# Fitting a minibinder to the helices of TraM

A tyrosine stands out at this site on TraM, a relaxosome protein from Arsenophonus. Its ring offers a broad surface for packing, its hydroxyl can form hydrogen bonds, and side chains from two helices of a 65-residue minibinder gather around it. All structures and binding outcomes here come from computation, and none has been measured.

Target sequence: MKEQNIHRMTLTIPFTILHLIDEIINEKLKDGENKSTANRTAIALDMLKIGARVLKKKREEGGNQDVSLDEKLALIADSVLKTELRVDSMFEFANTKPQDIDQRMMNQYGYDVVKKKFSEVDYKVNYFFRQK

Starting binder: SAEVERIMSIIRSLADQAKATDDPDKKHALKFQIILQLFNAALEASPDEDEAVNAEVQRILKEVV

This is the structural model for those sequences.
Amino acid sequence: MKEQNIHRMTLTIPFTILHLIDEIINEKLKDGENKSTANRTAIALDMLKIGARVLKKKREEGGNQDVSLDEKLALIADSVLKTELRVDSMFEFANTKPQDIDQRMMNQYGYDVVKKKFSEVDYKVNYFFRQK
Amino acid sequence: SAEVERIMSIIRSLADQAKATDDPDKKHALKFQIILQLFNAALEASPDEDEAVNAEVQRILKEVV
Repeated sequence: MKEQNIHRMTLTIPFTILHLIDEIINEKLKDGENKSTANRTAIALDMLKIGARVLKKKREEGGNQDVSLDEKLALIADSVLKTELRVDSMFEFANTKPQDIDQRMMNQYGYDVVKKKFSEVDYKVNYFFRQK
Repeated sequence: SAEVERIMSIIRSLADQAKATDDPDKKHALKFQIILQLFNAALEASPDEDEAVNAEVQRILKEVV
């Protein structure tokens, strides 16, 4: 038989699984299916096919779609460090005399300076949490 | 992005108010608010927005100081 390569195996099925199989059979019979498609063998095979797809997908993806604990911690650390920079700047500004603030606005609070400080946070967080 | 455009609109409004007032305490407070919004722009802007945002902020800061 070259067209189908089907192997037979014997399984001991726990009662809880067998009970679920029988419940599914009864639901399908109520919906008008006949016993040729709604039987223990057919439902168990469907469960095996579904289980095989799930296990294959888990193996292939390795949890790539789940956010890891390290990534969650990295997001928190990034937010905390950038908040610290903002708070430090607020204290520095509050302690700066009005006559000195124009020079600081041009030299220390420019967009490029702030963006560089945030990029340094990104680098630290990536180095600590996202390199294995 | 729409969020960056909104932040820049706020910065321009604050800058206009800072130029319009002669009260040094009001002007100082408005400059503080501009800096706070600049941090928001830096946080929200993507790398491809940085050149345009930096140029606009530099123009605004030169007008205010």

That tyrosine is TraM's Tyr111. The binder's second helix runs past it, also meeting the target's nonpolar Met90, Phe93 and Phe118 and its positively charged Arg86 and Lys115. The third helix reaches from Tyr111 toward TraM's Met106. Each mutant carries one substitution in the binder and is compared with the working design, the best version so far.

## Around Lys115, Arg86 and Tyr111

The first mutant has serine in place of Ala45, and the modelled interface is essentially unchanged. This loop residue already makes a backbone hydrogen bond to TraM's Lys115. Serine keeps it and adds hydrogen bonds to the target's Tyr111 and Lys115, but these may merely replace bonds to water. Alanine stays.

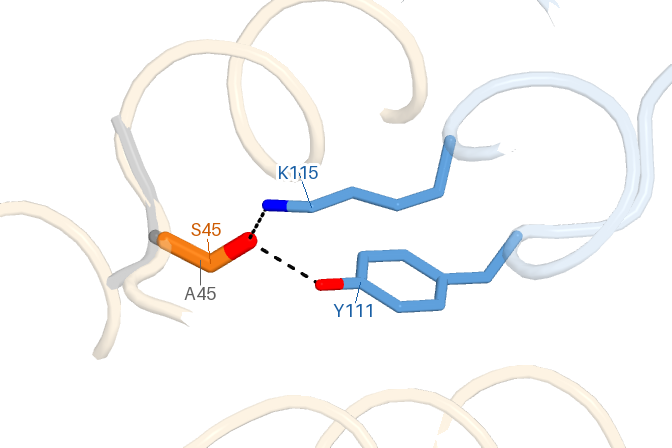
Serine in place of Ala45, with the old side chain in gray, the new one in orange, and TraM's Tyr111 and Lys115 in blue. Each close-up shows one of several predicted models, with close polar atoms joined by dashes; some don't hold up in repeat predictions, and the text doesn't count them.

With aspartate in place of Asn40, on the second helix, the prediction comes out about level. A hydrogen bond to TraM's Arg86 becomes a salt bridge. The cost of stripping water from a charged group could offset the added attraction, and the working design keeps asparagine.

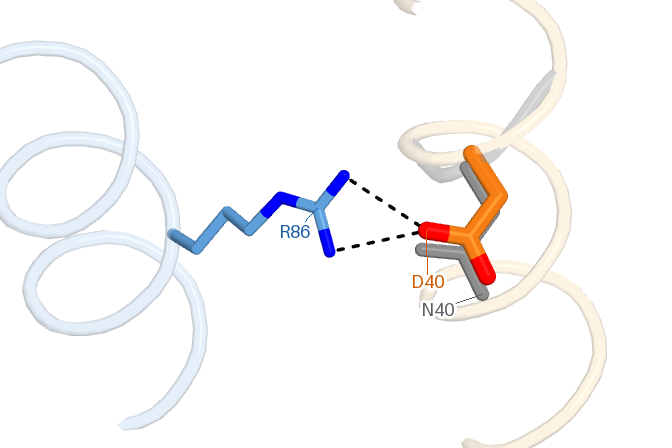
Aspartate in place of Asn40, beside TraM's Arg86.

Tryptophan in place of Leu38 comes out far behind in the prediction. Leucine lies against the target's Tyr109, Gly110, Tyr111 and Val114, whereas the mutant cannot be placed reliably on TraM. The double ring is probably too large for this space, so leucine is retained.

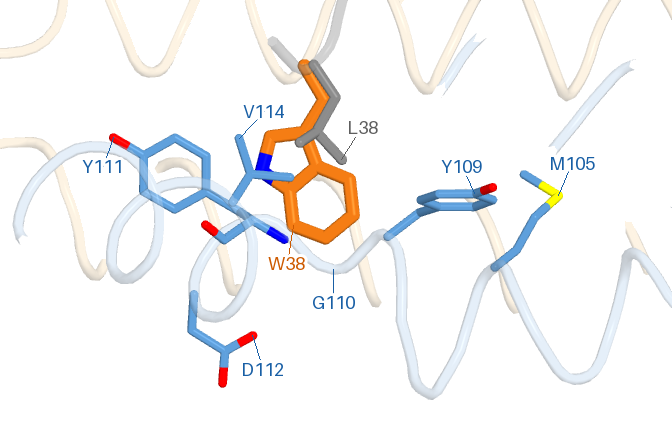
Tryptophan in place of Leu38, overlaid on the earlier pose near TraM's Tyr109, Gly110, Tyr111 and Val114.

## Between Phe93 and Asp102

Put glutamine in place of Lys31, and the modelled interface improves greatly. Lysine forms a salt bridge with TraM's Asp102 and rests on its Met105, while glutamine lies against the target's Phe93 and Met106. Nearby, the binder's His28 gains hydrogen bonds to the backbone of TraM's Phe93 and Thr96, along with contact with Ala94.

Some packing is lost at the binder's Ile35 and Leu38. Even so, the neutral side chain seems to let this end of the helix settle around Phe93, an arrangement that may be worth more than the salt bridge. This mutant becomes the working design.

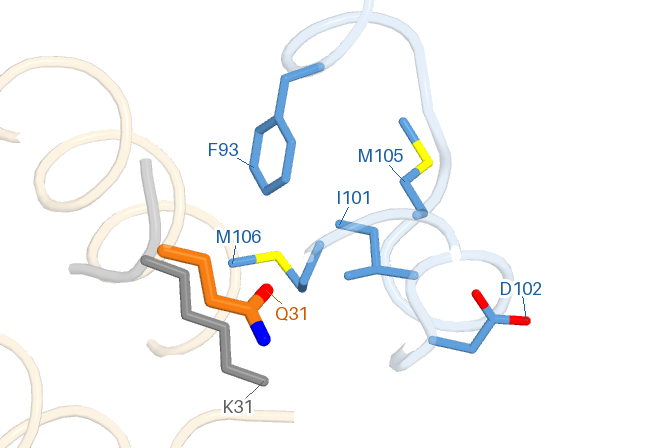
Glutamine in place of Lys31, with TraM's Phe93, Asp102, Met105 and Met106.

## The flanks of Tyr111

Lysine in place of Asp50, on the third helix, makes the modelled interface deteriorate sharply. Aspartate hydrogen-bonds to TraM's Tyr111 and pairs with the charge of its Lys115. The mutant has no dependable binding arrangement, plausibly because it turns that attraction into repulsion. Asp50 remains.

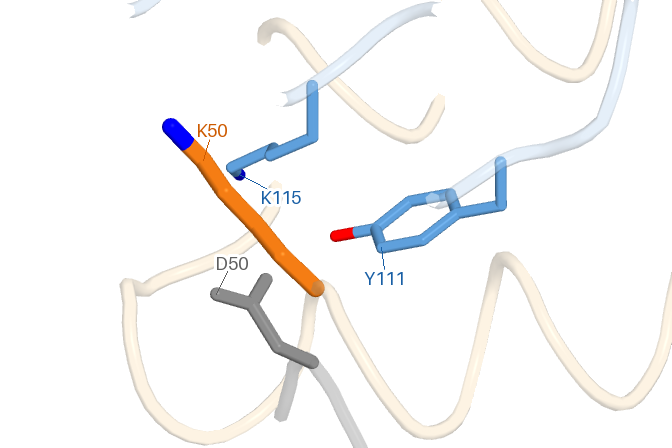
Lysine in place of Asp50, overlaid on the earlier pose beside TraM's Tyr111 and Lys115.

A mutant with leucine in place of Ala41 comes out ahead in the prediction. Alanine's methyl group only grazes TraM's Tyr111, while leucine extends far enough from the second helix to pack against it. The binder's Phe39 also picks up contact with the target's Leu85. Burying more nonpolar surface is a likely reason for the gain, and Leu41 is carried forward.

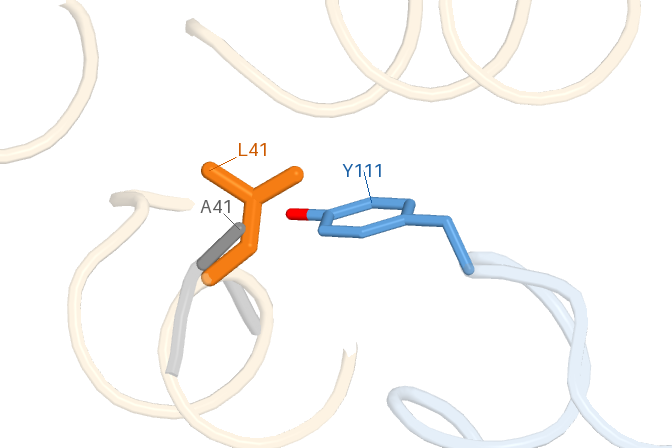
Leucine in place of Ala41, next to TraM's Tyr111.

## Between Arg86 and Phe118

Glutamate in place of Phe39 leaves the prediction about where it was. The phenylalanine ring sits among TraM's Leu85, Arg86, Ser89, Val114 and Phe118. Glutamate gives up part of that packing but forms a salt bridge with Arg86 and a hydrogen bond to Ser89, which appear to compensate. The working design keeps phenylalanine.

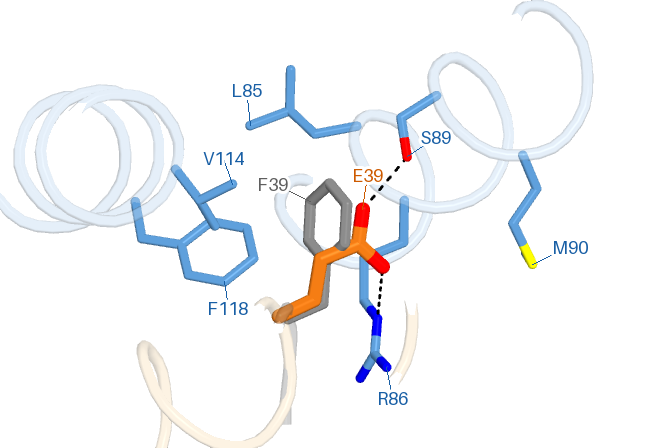
Glutamate in place of Phe39, among TraM's Leu85, Arg86, Ser89, Val114 and Phe118.

With leucine in place of Phe39, the modelled interface deteriorates severely. No convincing pose emerges, so there are no new contacts to inspect. Leucine may fall between two workable options, having neither the ring's broad surface nor glutamate's polar bonds. The substitution is dropped.

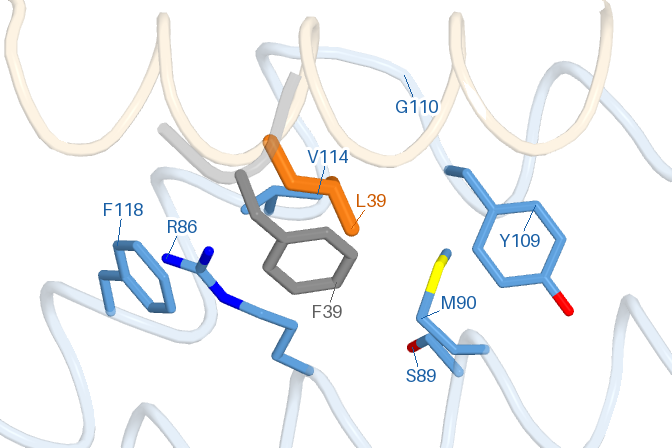
Leucine in place of Phe39, overlaid on the earlier pose near TraM's Arg86, Ser89, Val114 and Phe118.

## The edges near Asp112 and Lys82

Glutamate in place of Gln58 makes little difference to the modelled interface. This third-helix glutamine hardly reaches TraM's Asp112, and glutamate brings a like charge close to it. Water may screen the repulsion at such a peripheral spot. Gln58 stays.

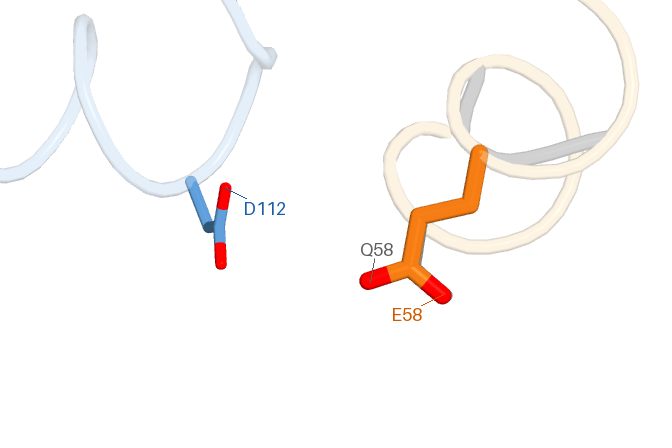
Glutamate in place of Gln58, near TraM's Asp112.

The mutant with tyrosine in place of Leu43 roughly ties with the working design in the prediction. Leucine touches TraM's Phe118, and tyrosine extends that contact to the target's Arg53 and Lys82. Leaning on these flexible side chains perhaps adds little, and the substitution is not adopted.

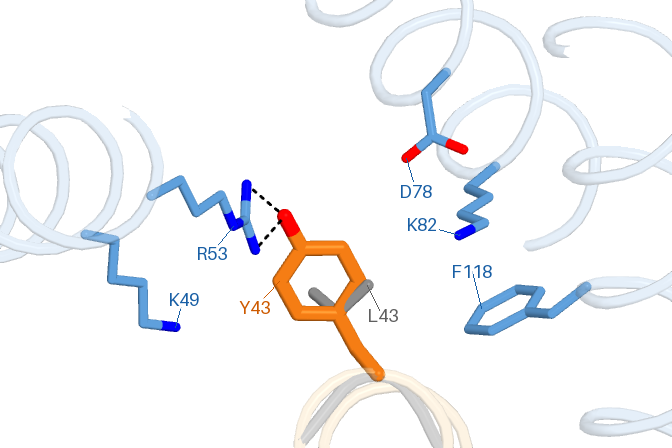
Tyrosine in place of Leu43, with the old binder overlaid on the new pose near TraM's Arg53, Lys82 and Phe118.

## The inner face of the second helix

Phenylalanine in place of Ile35 falls far behind in the prediction. Isoleucine fits among TraM's Met90, Phe93, Met106 and Tyr109. The ring keeps Phe93 and Tyr109 and reaches Ser89, but loses the methionines. The binder's His28 also loses its hydrogen bond to the Phe93 backbone, and Gln31 no longer rests on that residue. The extra bulk seems to unseat its neighbours, so isoleucine is kept.

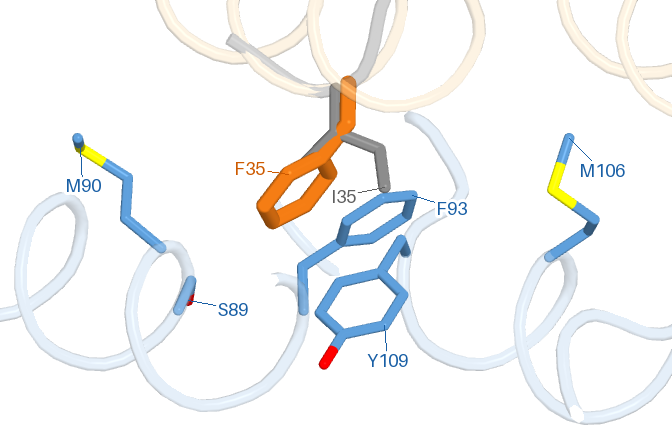
Phenylalanine in place of Ile35, among TraM's Ser89, Met90, Phe93, Met106 and Tyr109.

When the binder has isoleucine in place of Ala42, the modelled interface deteriorates greatly. Alanine nestles against TraM's Tyr111, Val114, Lys115 and Phe118, with a backbone hydrogen bond to Lys115. The mutant docks differently, with isoleucine against the target's Lys124, Phe128 and Phe129. The original site probably has room for little more than a methyl group, and Ala42 remains.

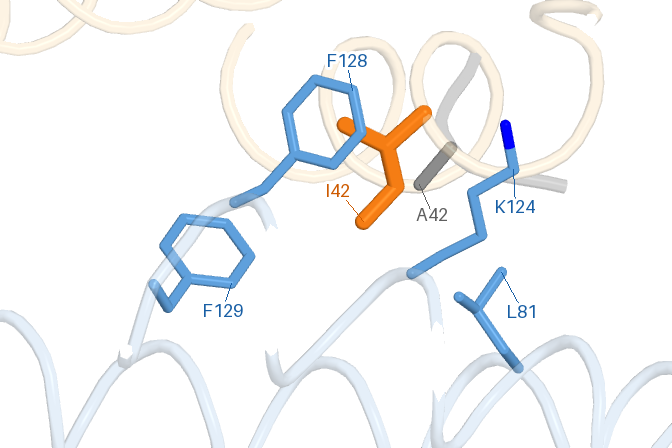
Isoleucine in place of Ala42, with the old binder overlaid on the new pose near TraM's Lys124, Phe128 and Phe129.

## From Gln103 to the middle of the site

Tyrosine in place of Lys62 puts the mutant far behind in the prediction. Lysine, near the end of the third helix, only brushes TraM's Gln103, yet the mutant has no reliable pose. The contacts do not explain so large an effect. Lysine stays.

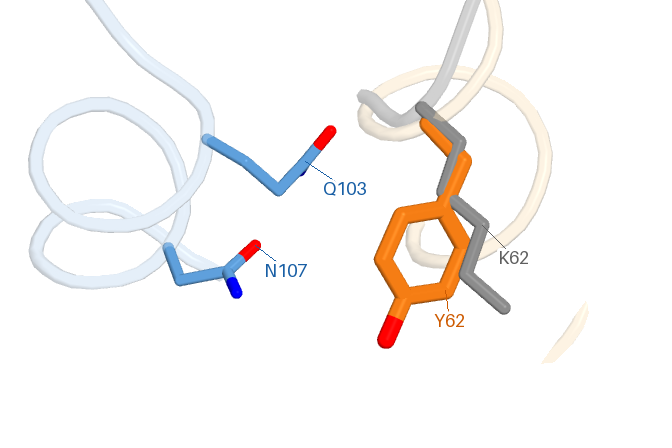
Tyrosine in place of Lys62, overlaid on the earlier pose beside TraM's Gln103 and Asn107.

With isoleucine in place of Leu38, the modelled interface improves. In the current working design, leucine makes just a glancing contact with TraM's Tyr109. Isoleucine packs against the target's Tyr111, although the binder's Ala42 loses its own contact there. Leucine and isoleucine are the same size, so branching closer to the backbone presumably suits this space. Ile38 joins the working design.

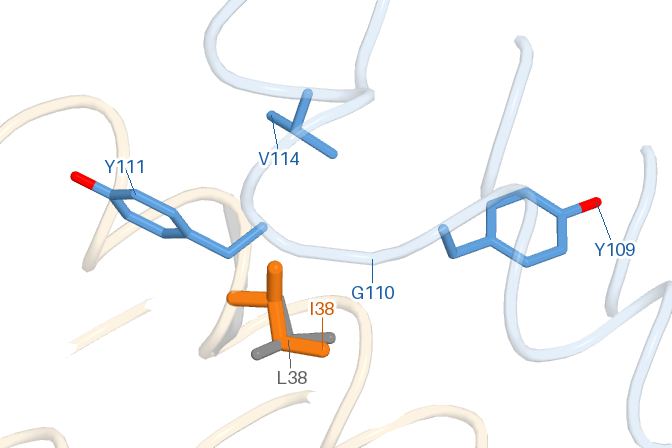
Isoleucine in place of Leu38, with TraM's Tyr109, Gly110, Tyr111 and Val114.

Valine in place of Phe39 comes out behind by a wide margin in the prediction. It still touches TraM's Arg86 and Phe118 but no longer reaches Leu85, Ser89 or Val114, and the binder's Leu36 and Asn40 lose their hydrogen bonds to Arg86. Like leucine at this position, valine seems to give up surface with no polar bonds in return. Phe39 is retained.

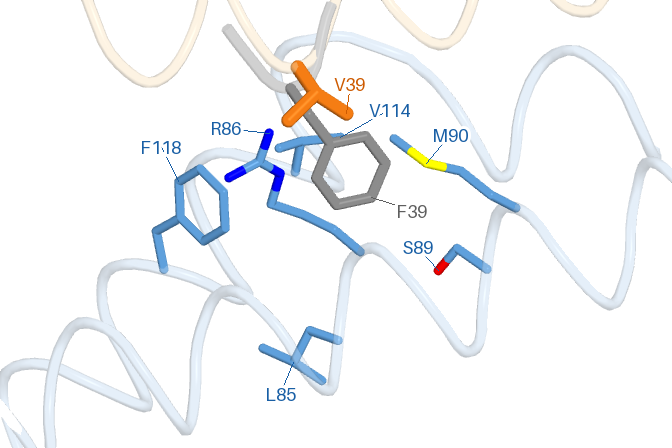
Valine in place of Phe39, among TraM's Leu85, Arg86, Ser89, Val114 and Phe118.

Glutamate in place of Ile38 causes a large deterioration in the modelled interface. Packing against TraM's Tyr111 gives way to a hydrogen bond with its backbone, and the binder's Ala45 and Ile35 lose touch with the target's Tyr111 and Met90, respectively. The new bond probably cannot repay the cost of putting a charge in largely nonpolar surroundings. Isoleucine stays.

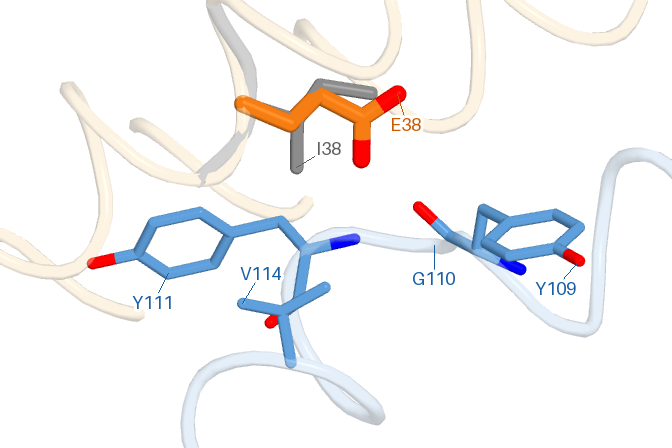
Glutamate in place of Ile38, with TraM's Tyr109, Gly110, Tyr111 and Val114.

## Beside Gln103 and Met90

For glutamate in place of Lys62, the prediction is much the same as for the working design. Glutamate rests against TraM's Gln103, which lysine only skims. The sign of the charge appears to matter little here, and the substitution is not carried forward.

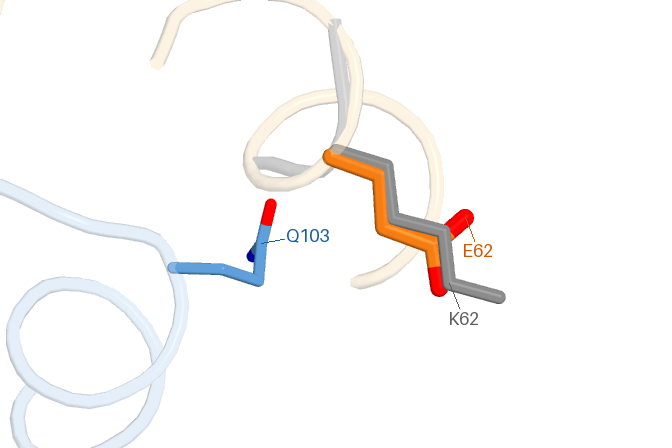
Glutamate in place of Lys62, beside TraM's Gln103.

The modelled interface holds about steady with methionine in place of Phe32. Both side chains lie against TraM's Met90 and Phe93, and methionine also reaches its Ala94. A flexible nonpolar chain seems to cover this patch about as well as a ring. Phenylalanine is kept.

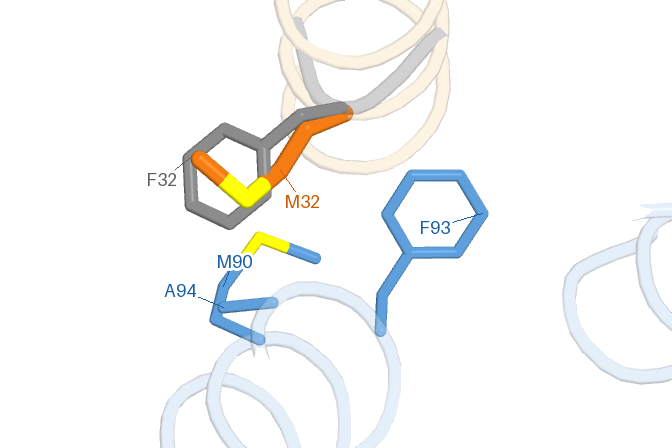
Methionine in place of Phe32, with TraM's Met90, Phe93 and Ala94.

## The whole interface

The best design of the series combines glutamine in place of Lys31, isoleucine in place of Leu38 and leucine in place of Ala41. It comes out far ahead of the starting binder in the prediction, and its interface is modelled with confidence.

Final binder: SAEVERIMSIIRSLADQAKATDDPDKKHALQFQIILQIFNLALEASPDEDEAVNAEVQRILKEVV

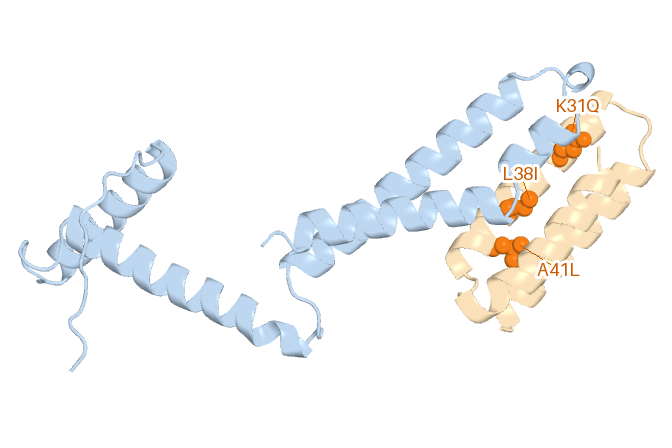
The final complex, with TraM in pale blue, the binder in pale orange, and the substituted Gln31, Ile38 and Leu41 as orange spheres.

The predictions favor a binder that surrounds TraM's Tyr111 with medium-sized nonpolar side chains: Ile38 and Leu41 from the second helix, alongside Val53 and Val57 from the third. Close by, they favor a small residue at binder position 42 and a negative charge at 50, facing the target's Lys115.

Around TraM's Phe93, they favor neutral glutamine over lysine at binder position 31, together with isoleucine at 35, an arrangement in which the binder's His28 bonds to the target backbone. Position 32 accepts either phenylalanine or methionine. Position 39 appears to need a broad ring, or else a glutamate that engages TraM's Arg86 and Ser89.

The substitutions to avoid, as modelled, are added bulk at binder positions 35, 38 and 42, glutamate at 38, leucine or valine at 39, lysine at 50 and tyrosine at 62. Those tried at 40, 43, 45 and 58 make little difference, even when they add contacts. Overall, the predictions favor a close fit along the second helix over extra interactions at the rim.